# Designing a minibinder for dihydroneopterin aldolase

The target is dihydroneopterin aldolase from Ferrovum, an enzyme of folate biosynthesis. The site consists of a strand near the end of its chain, the loops at either end of that strand, and a neighbouring helix.

Target sequence: MPLPSLLSSDSLTRFVLEGIDLELEIGINAFEIGKPQKVSLTVSVEVPDTLCHIADSREGLLSGYDYNHVYDAIKQAISEPVTLIEVLAQRIADLLLRNPEVRVCEIKVMKYRMWPEVATVSVSIRRSQPLRPGAV

Starting binder, 78 residues: MSLEEILNFIRFRLLIALYLMENADPDMNYEATVHMRLRLRPDDDDDDDDEYLDIYGSISRDDDGNIVFRFSREYSRS

Here is the predicted structure of the unmutated complex.
């Protein structure tokens, strides 16, 4: 009897890139305009297990999904001006979800010390997409 | 900042997140959370004894398609 498809084809692996520190011109307050602001990103994706296998061969490494794909989405998202942390988070999500193998993504953007009594402010966005034609 | 100002700030950011998510794909499952960490003793240099108030606001769509707002808070001491 074959294994249930849930065990072999629906299993997901989660990649997490945590604590990515950036300096961006982001924010609309007067004290933020024209000045790089420190932000911290945490980005995760869930993809089918079959794409996350680290193989002992060059062909296996080149054909899979790895954390460089997440890093590239971040680099692309910040290559254009962005004014709000919500927009940055959504832009990263949109880039990640262009790949139909990305079933779930979660992006957290954190800013520090916007006011003396506020240690941090963050937004987290979690999105998922159904299996699409041509997906693994 | 007063509690009212904090809650209004969180509501405002959640509405921005809602707007962005609904315009991206209104049929997609999503959740957005705004988290604000308040330092109760902002001038204290001792990180091992910090007191925080964490305030969370979230927005999501439930299985029936309803938009749901949630607020919670948590006090902590390191």
């Amino acid at each position: 009897m074959p294994l249930p498809s849930l065990l072999s084809s629906d299993s997901l692996t989660r990649f997490v890139l945590e604590g990515i520190d950036l300096e961006l011109e982001i924010g609309i307050n007067a004290f933020e305009i024209g000045k790089p602001q420190k932000v911290s990103l945490t980005v995760s994706v869930e993809v089918p297990d079959t794409l996350c296998h680290i193989a002992d061969s060059r062909e296996g490494l080149l054909s899979g999904y790895d954390y460089n794909h997440v890093y590239d989405a971040i680099k692309q998202a910040i290559s254009e001006p962005v004014t709000l942390i919500e927009v940055l988070a959504q832009r990263i999500a949109d880039l990640l979800l262009r790949n139909p193998e990305v079933r779930v993504c979660e992006i957290k953007v954190m800013k520090y010390r916007m006011w003396p009594e506020v240690a941090t402010v963050s937004v987290s966005i979690r999105r998922s997409q159904p299996l699409r034609p041509g997906a693994v | 900042m007063s509690l009212e100002e904090i809650l209004n700030f969180i509501r405002f950011r959640l509405l921005i997140a809602l707007y962005l998510m609904e315009n991206a794909d209104p049929d997609m499952n999503y959740e957005a959370t705004v988290h604000m960490r308040l330092r109760l003793r902002p001038d204290d240099d001792d990180d091992d004894d910090d007191e925080y108030l964490d305030i969370y606001g979230s927005i999501s769509r439930d299985d029936d398609g309803n938009i749901v707002f949630r607020f919670s808070r948590e006090y902590s001491r390191s």

The structures and binding changes described here are computational predictions, not experimental observations.

The binder's first strand pairs with the target backbone from Glu117 to Ser128, while its first helix lies against target Glu86, Val87 and Gln90. Each mutant is made from, and compared with, the baseline, meaning the best design so far. Below, residues belong to the binder unless marked as the target's.

## The first helix and the paired strand

What does Met21→Thr + Ala24→Arg do?

Result: Predicted binding is essentially unchanged, and the starting design remains the baseline. Both original residues only graze the target. Thr21 hydrogen-bonds to target Gln90, and Arg24 rests against target Gln90 and forms a salt bridge with target Asp94. It also approaches the positive target Arg127, which may cancel the gain.

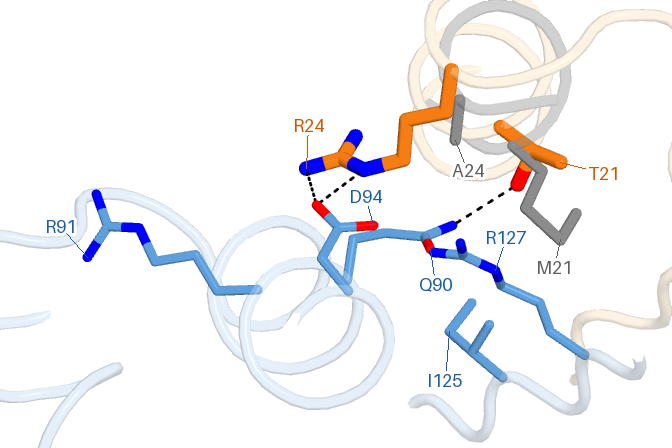
Ala24→Arg and Met21→Thr near target Gln90, Asp94 and Arg127, with old side chains gray, new ones orange and target residues blue. Dashes in these pictures mark polar contacts in a single prediction; only those that persist from model to model count as bonds in the text.

How does Arg13→Trp + Thr33→His + Arg37→Trp fare?

Result: It is predicted to weaken binding greatly. In the baseline, Arg13 on the helix forms a salt bridge with target Glu86, while Thr33 and Arg37 pair with the target strand. The mutant cannot be placed reliably, so its contacts are unknown.

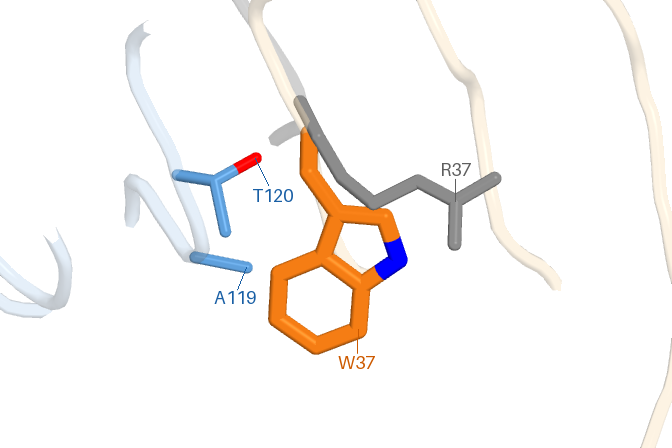
Arg37→Trp near target Ala119 and Thr120, with the mutant laid onto the baseline's pose.

What happens with Ala17→Tyr + Leu38→Trp?

Result: The modelled interaction gets much weaker. Tyr17 reaches from the helix to target Glu86, Val123 and Ile125, where alanine hardly makes contact, and strand position 38 shifts from target Val118 to Glu117. Elsewhere, Leu20 loses target Val87 and Met28 loses target Arg127. One or both rings may be too bulky to fit without disturbing their neighbours.

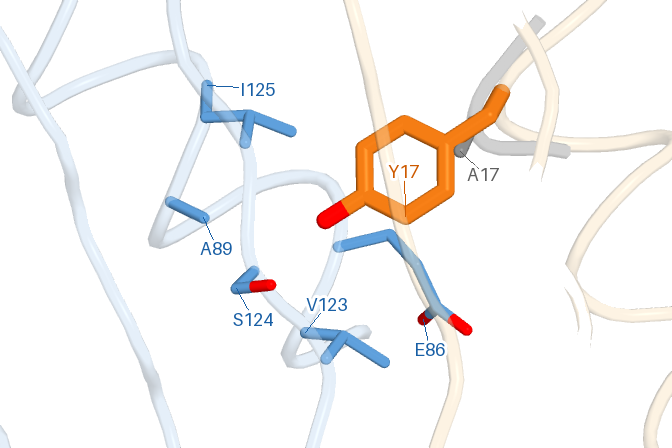
Ala17→Tyr beside target Glu86, Val123 and Ile125.

Where does Thr33→Val + Leu38→Tyr + Tyr56→Arg lead?

Result: It is predicted to be neutral and is not kept. Val33 retains the backbone hydrogen bonding to target Ser124, which needs no particular side chain. Tyr38 trades target Val118 for Glu117, and position 56, on the second strand, has no lasting target contact either way.

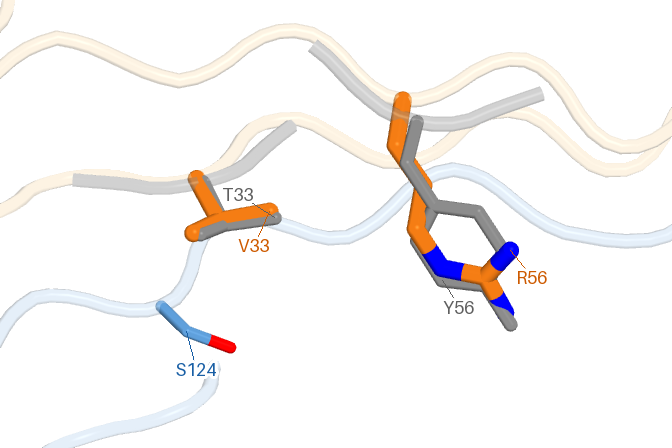
Thr33→Val and Tyr56→Arg, shown with target Ser124.

What is the effect of Arg13→Tyr + Asp25→Glu + Tyr52→Thr?

Result: Predicted binding is reduced. Tyr13 touches target Leu84, Ile85, Glu86 and Val123 but gives up the salt bridge, and Leu20 slips off target Glu86 and Val87. Positions 25 and 52 have little or no contact before or after. Broader packing seems a poor substitute for the charge pair.

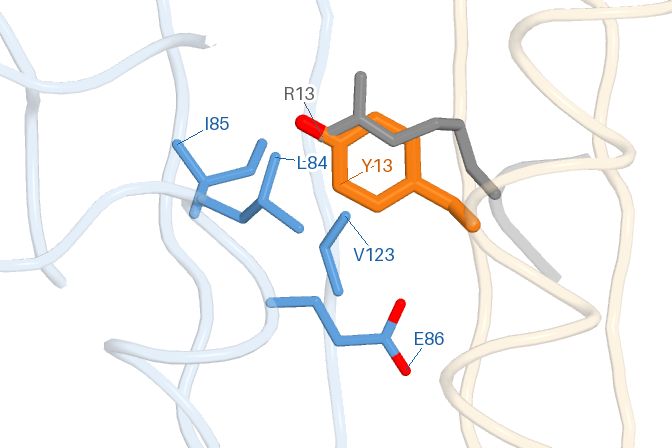
Arg13→Tyr among target Leu84, Ile85, Glu86 and Val123.

## The two ends of the target strand

How does Met1→Arg + Ile16→Leu compare?

Result: It is inferior by the score. At the binder's tip, Arg1 preserves methionine's contacts with target Trp115 and Glu117. On the helix, Leu16 keeps target Glu86 but loses target Leu84, and Phe9 parts from target Val121. Thinner hydrophobic packing may be the cost.

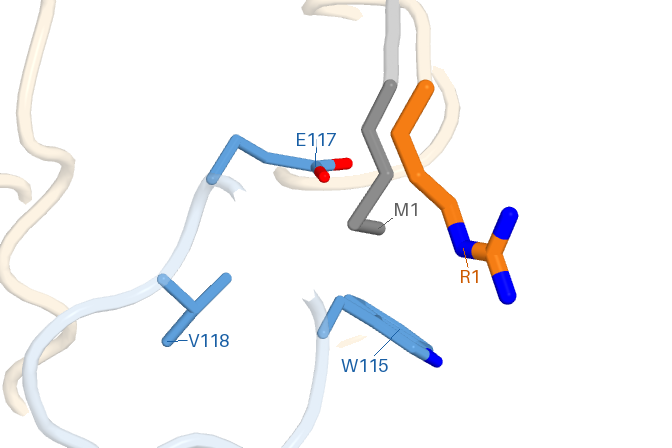
Met1→Arg beside target Trp115, Glu117 and Val118.

What follows from Met28→Trp + Met36→Thr?

Result: The pair is predicted to be deleterious. Met28, in the loop before the first strand, lies against target Leu97, Arg127 and Ser128, whereas tryptophan finds no stable partner. On the strand, Thr36 holds target Val118 but loses target Val121. Either loss could matter.

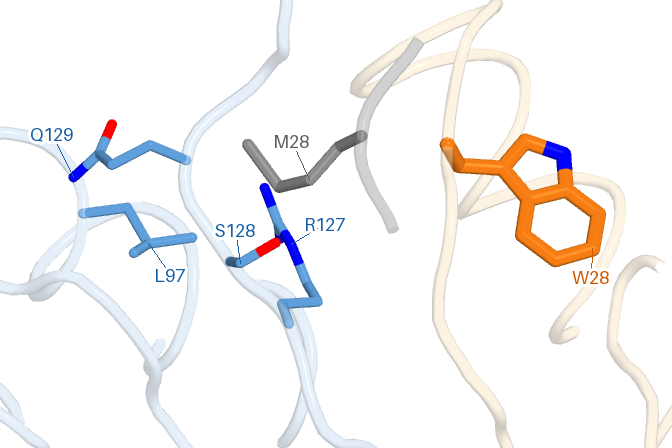
Met28→Trp near target Leu97, Arg127, Ser128 and Gln129.

What about Met36→Phe + Arg39→Glu?

Result: The modelled interaction stays about the same, and neither replacement is kept. Phe36 adds target Trp115 to methionine's contacts. Glu39 retains its backbone pairing, touches target Ala119 and forms a salt bridge with target Arg113. Phe9 loses target Val121, however, perhaps offsetting these gains.

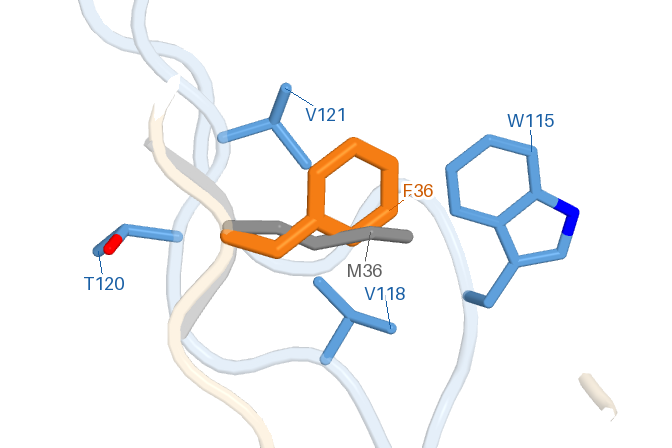
Met36→Phe among target Trp115, Val118 and Val121.

How does the design respond to Met1→Arg + Ala17→Gly?

Result: The mutant is predicted to weaken binding. Arg1 now forms a salt bridge with target Glu117 but loses the backbone hydrogen bond to it. Gly17 merely brushes target Gln90, and glycine may loosen the helix. Both Arg1 mutants lose the contact between Phe9 and target Val121, though neither isolates the arginine.

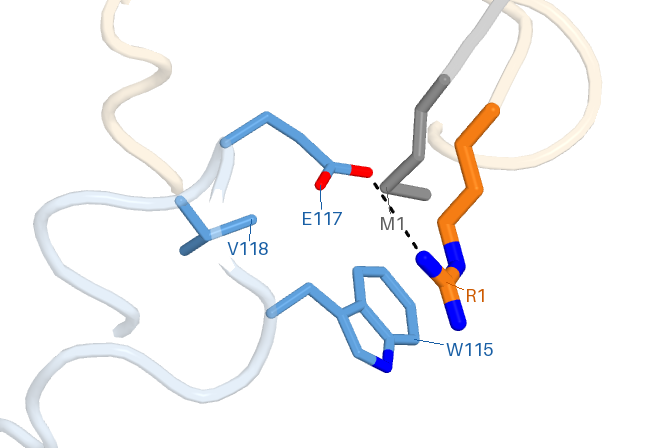
Met1→Arg with target Trp115, Glu117 and Val118.

What comes of Arg13→Ala + Asn29→Tyr + Ile67→Phe?

Result: The modelled interaction gets weaker. Tyr29 keeps the backbone pairing with target Ser128, and position 67, on the third strand, makes no lasting contact. The likeliest cause is Ala13, which cannot form the salt bridge and scarcely reaches target Glu86.

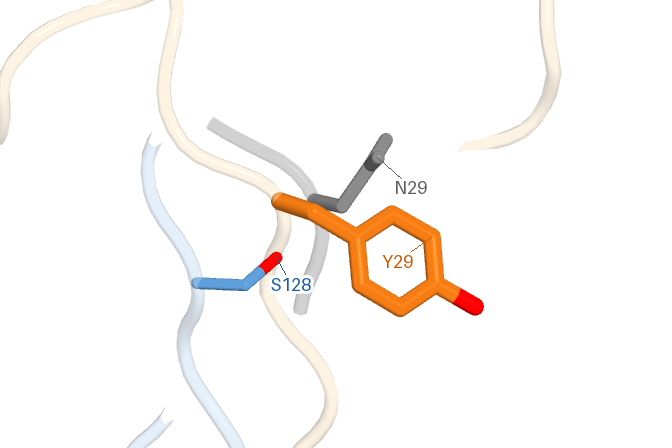
Asn29→Tyr beside target Ser128.

What does Ala24→Ser + Arg39→Leu do?

Result: Predicted binding is improved, and this mutant becomes the baseline. Where alanine only grazes, Ser24 hydrogen-bonds to target Asp94 and Arg127. A small, neutral hydroxyl may suit this mixed-charge spot better than arginine does. Leu39 keeps the backbone pairing with target Glu117 and adds contact with target Ala119, while Met21 settles against target Ile125. Either replacement could be responsible.

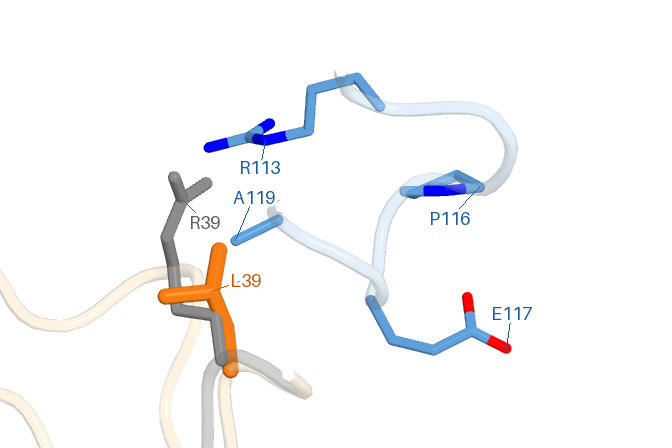
Arg39→Leu near target Arg113, Glu117 and Ala119.

How does Phe9→Tyr + Met28→Asp + Met36→Val fare?

Result: It is predicted to strengthen binding, and all three replacements join the baseline. Tyr9 still lies against target Trp115 and Val121, and Val36 against target Val118 and Val121. Asp28 gives up target Leu97 but forms a salt bridge with target Arg127, and Asp25 gains one with target Arg132. Matching an acidic loop to this basic patch plausibly outweighs the losses, which include Ser24's bond to target Asp94.

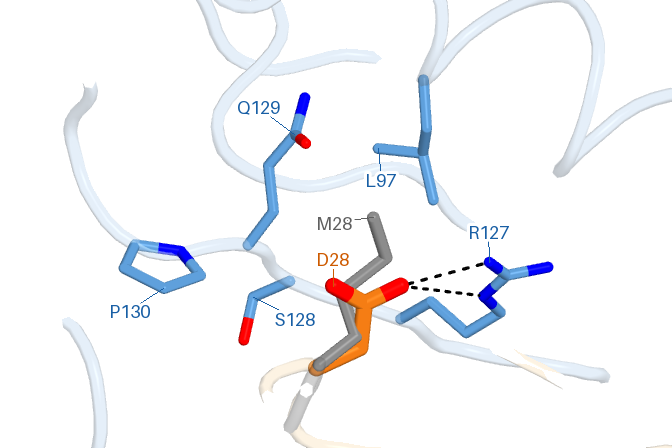
Met28→Asp near target Leu97, Arg127, Ser128 and Gln129.

## The helix face and the loop that follows it

What happens with Tyr9→Phe + Arg13→Asp + Ala32→Thr?

Result: Predicted binding is sharply reduced. Asp13 puts a negative charge beside target Glu86, turning attraction into repulsion, which is probably the main cause. Position 9 also loses target Trp115, while Thr32 on the strand makes firmer contact with target Ile125 than alanine does.

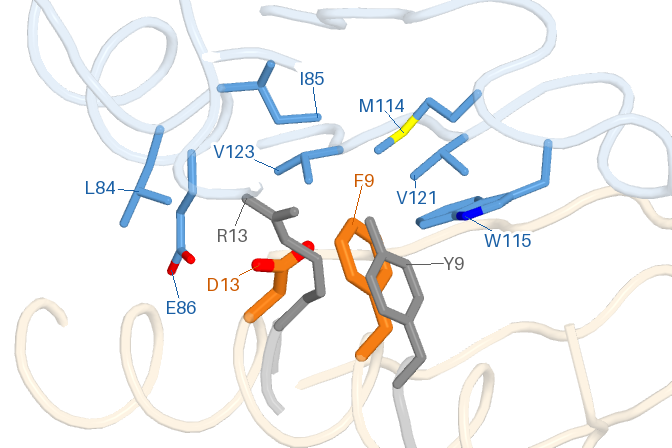
Arg13→Asp and Tyr9→Phe with target Glu86, Trp115 and Val121.

Where does Asp27→Asn + Asp28→Asn + Asn29→Val lead?

Result: It is predicted to be neutral, so the baseline stands. Asn27 still touches target Pro130, and Val29 still pairs with target Ser128. Asn28 replaces the salt bridge to target Arg127 with a hydrogen bond, suggesting that a polar partner can suffice without a full charge.

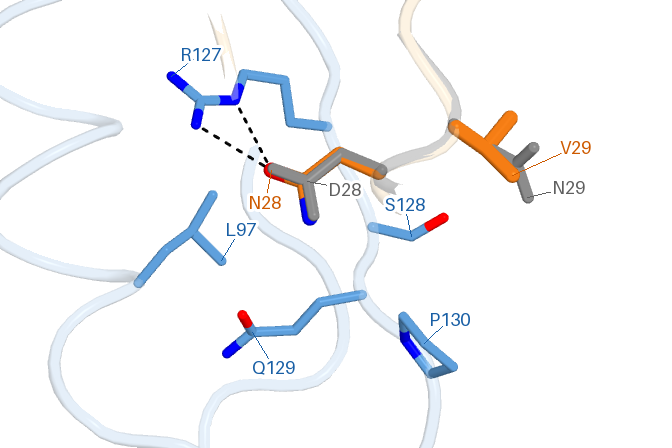
Asp28→Asn and Asn29→Val near target Arg127, Ser128 and Pro130.

What is the effect of Leu14→Tyr + Met21→Leu + Asp28→Val?

Result: The mutant is far inferior by the score. Helix positions 14 and 21 have no persistent target contact before or after. Val28 offers target Arg127 neither a charge nor a side-chain hydrogen bond, which may explain much of the drop. Leu20 also loses its hold on target Gln90.

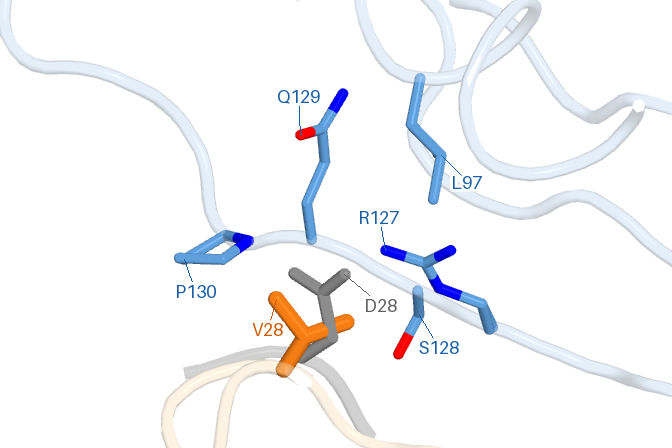
Asp28→Val beside target Arg127, Ser128 and Gln129.

How does Ser2→Thr + Phe12→Asp compare?

Result: Predicted binding is about the same, and the pair is not kept. Loop position 2 does not engage the target in either form. Asp12 loses the helix's contact with target Ile28, which therefore appears dispensable.

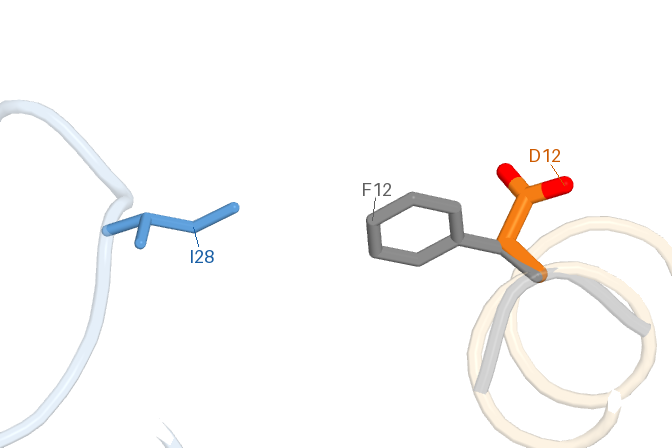
Phe12→Asp near target Ile28.

What follows from Tyr9→Phe + Ala17→Leu + Asn29→Gly?

Result: The modelled interaction gets stronger, making this the baseline. Leu17 reaches target Glu86, Val123 and Ile125, where alanine has no stable contact. Phe9 adds target Met114, and Gly29 keeps the backbone pairing with target Ser128 while losing another hydrogen bond to it. Leucine may fill a hydrophobic space that suits tyrosine poorly, although its contribution is not isolated.

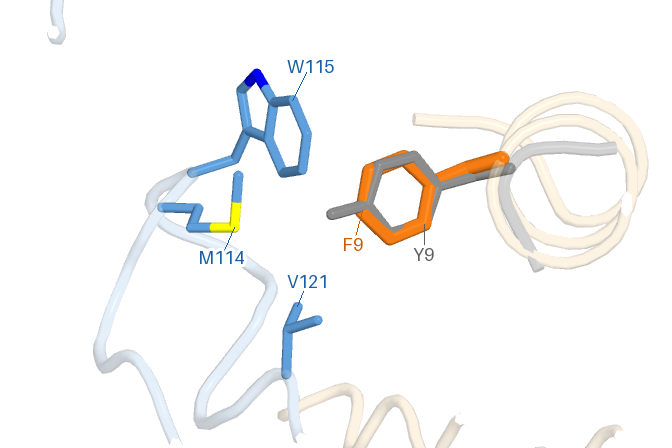
Tyr9→Phe among target Met114, Trp115 and Val121.

What comes of Leu17→Gln + Leu20→Ile + Asp25→Ser?

Result: It is predicted to be strongly deleterious. Polar Gln17 loses the hydrophobic target Val123 and Ile125. Ile20, branched closer to the backbone than leucine, keeps only its packing against target Gln90, and Ser25 loses the salt bridge to target Arg132. All three may contribute.

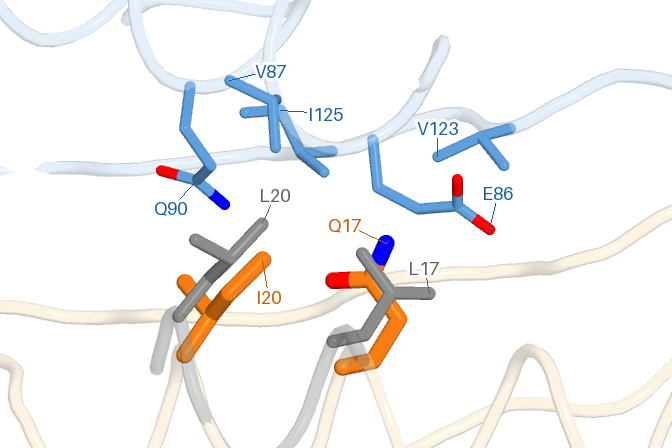
Leu17→Gln and Leu20→Ile with target Glu86, Val87, Gln90, Val123 and Ile125.

How does the design respond to Arg13→Ile + Leu17→Ala + Asp28→Val?

Result: Predicted binding is greatly reduced. Ile13 touches target Glu86 without pairing with its charge, Ala17 falls short of target Val123 and Ile125, and Val28 loses the salt bridges that aspartate makes in this baseline with target Arg127 and Arg132. The drop probably reflects these losses together.

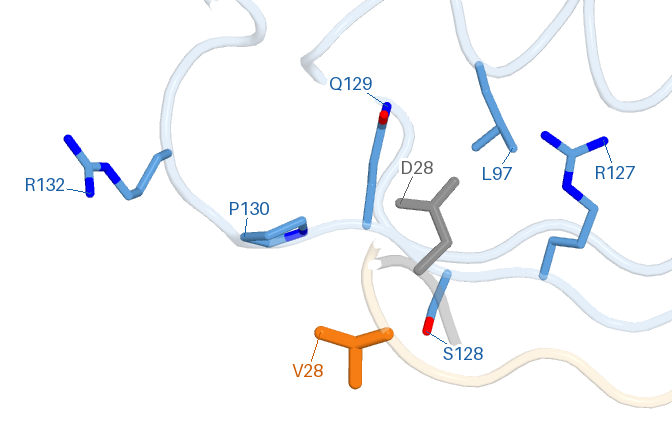
Asp28→Val near target Arg127, Ser128, Gln129 and Arg132.

## The whole interface

The best design is the Tyr9→Phe + Ala17→Leu + Asn29→Gly mutant. Relative to the start it carries Ala17→Leu + Ala24→Ser + Met28→Asp + Asn29→Gly + Met36→Val + Arg39→Leu, with position 9 back at phenylalanine. Its predicted binding is much stronger than the starting design's, and its interface is modelled with confidence.

Final sequence: MSLEEILNFIRFRLLILLYLMENSDPDDGYEATVHVRLLLRPDDDDDDDDEYLDIYGSISRDDDGNIVFRFSREYSRS

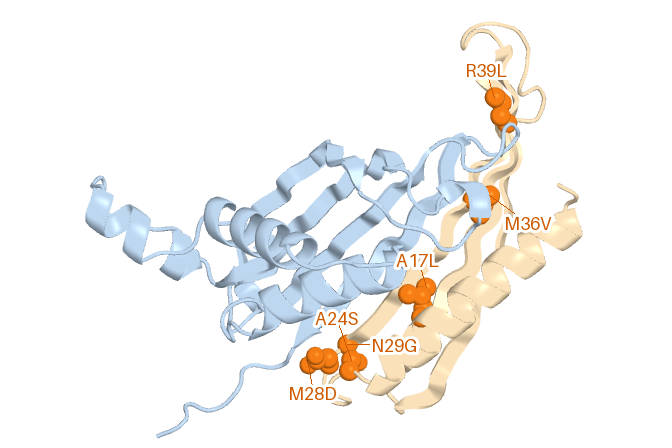
The final complex, with the target pale blue, the binder pale orange and side chains that differ from the start as orange spheres.

The predictions favor a binder strand, positions 29 to 39, that pairs with the target backbone from Glu117 to Ser128. Its side chains tolerate some variety, with hydrophobic methionine, phenylalanine or valine all accepted at position 36.

On the helix, they favor an aromatic ring at position 9 against target Trp115 and Val121, arginine at 13 opposite target Glu86, and leucine at 17 over target Val123 and Ile125, supported by Ile16 and Leu20. In the following loop, they favor a small polar residue at 24, aspartate at 25 near target Arg132, and aspartate or asparagine at 28 for target Arg127.

Because the replacements come in groups, the things to avoid are inferences. The predictions disfavor removing or reversing the charge at 13, placing glycine, glutamine or tyrosine at 17, and placing valine or tryptophan at 28. Extra contacts alone are no guarantee: the favored designs offer complementary polar groups to target Glu86 and Arg127 and fit a moderate-sized hydrophobic side chain between the target's helix and strand.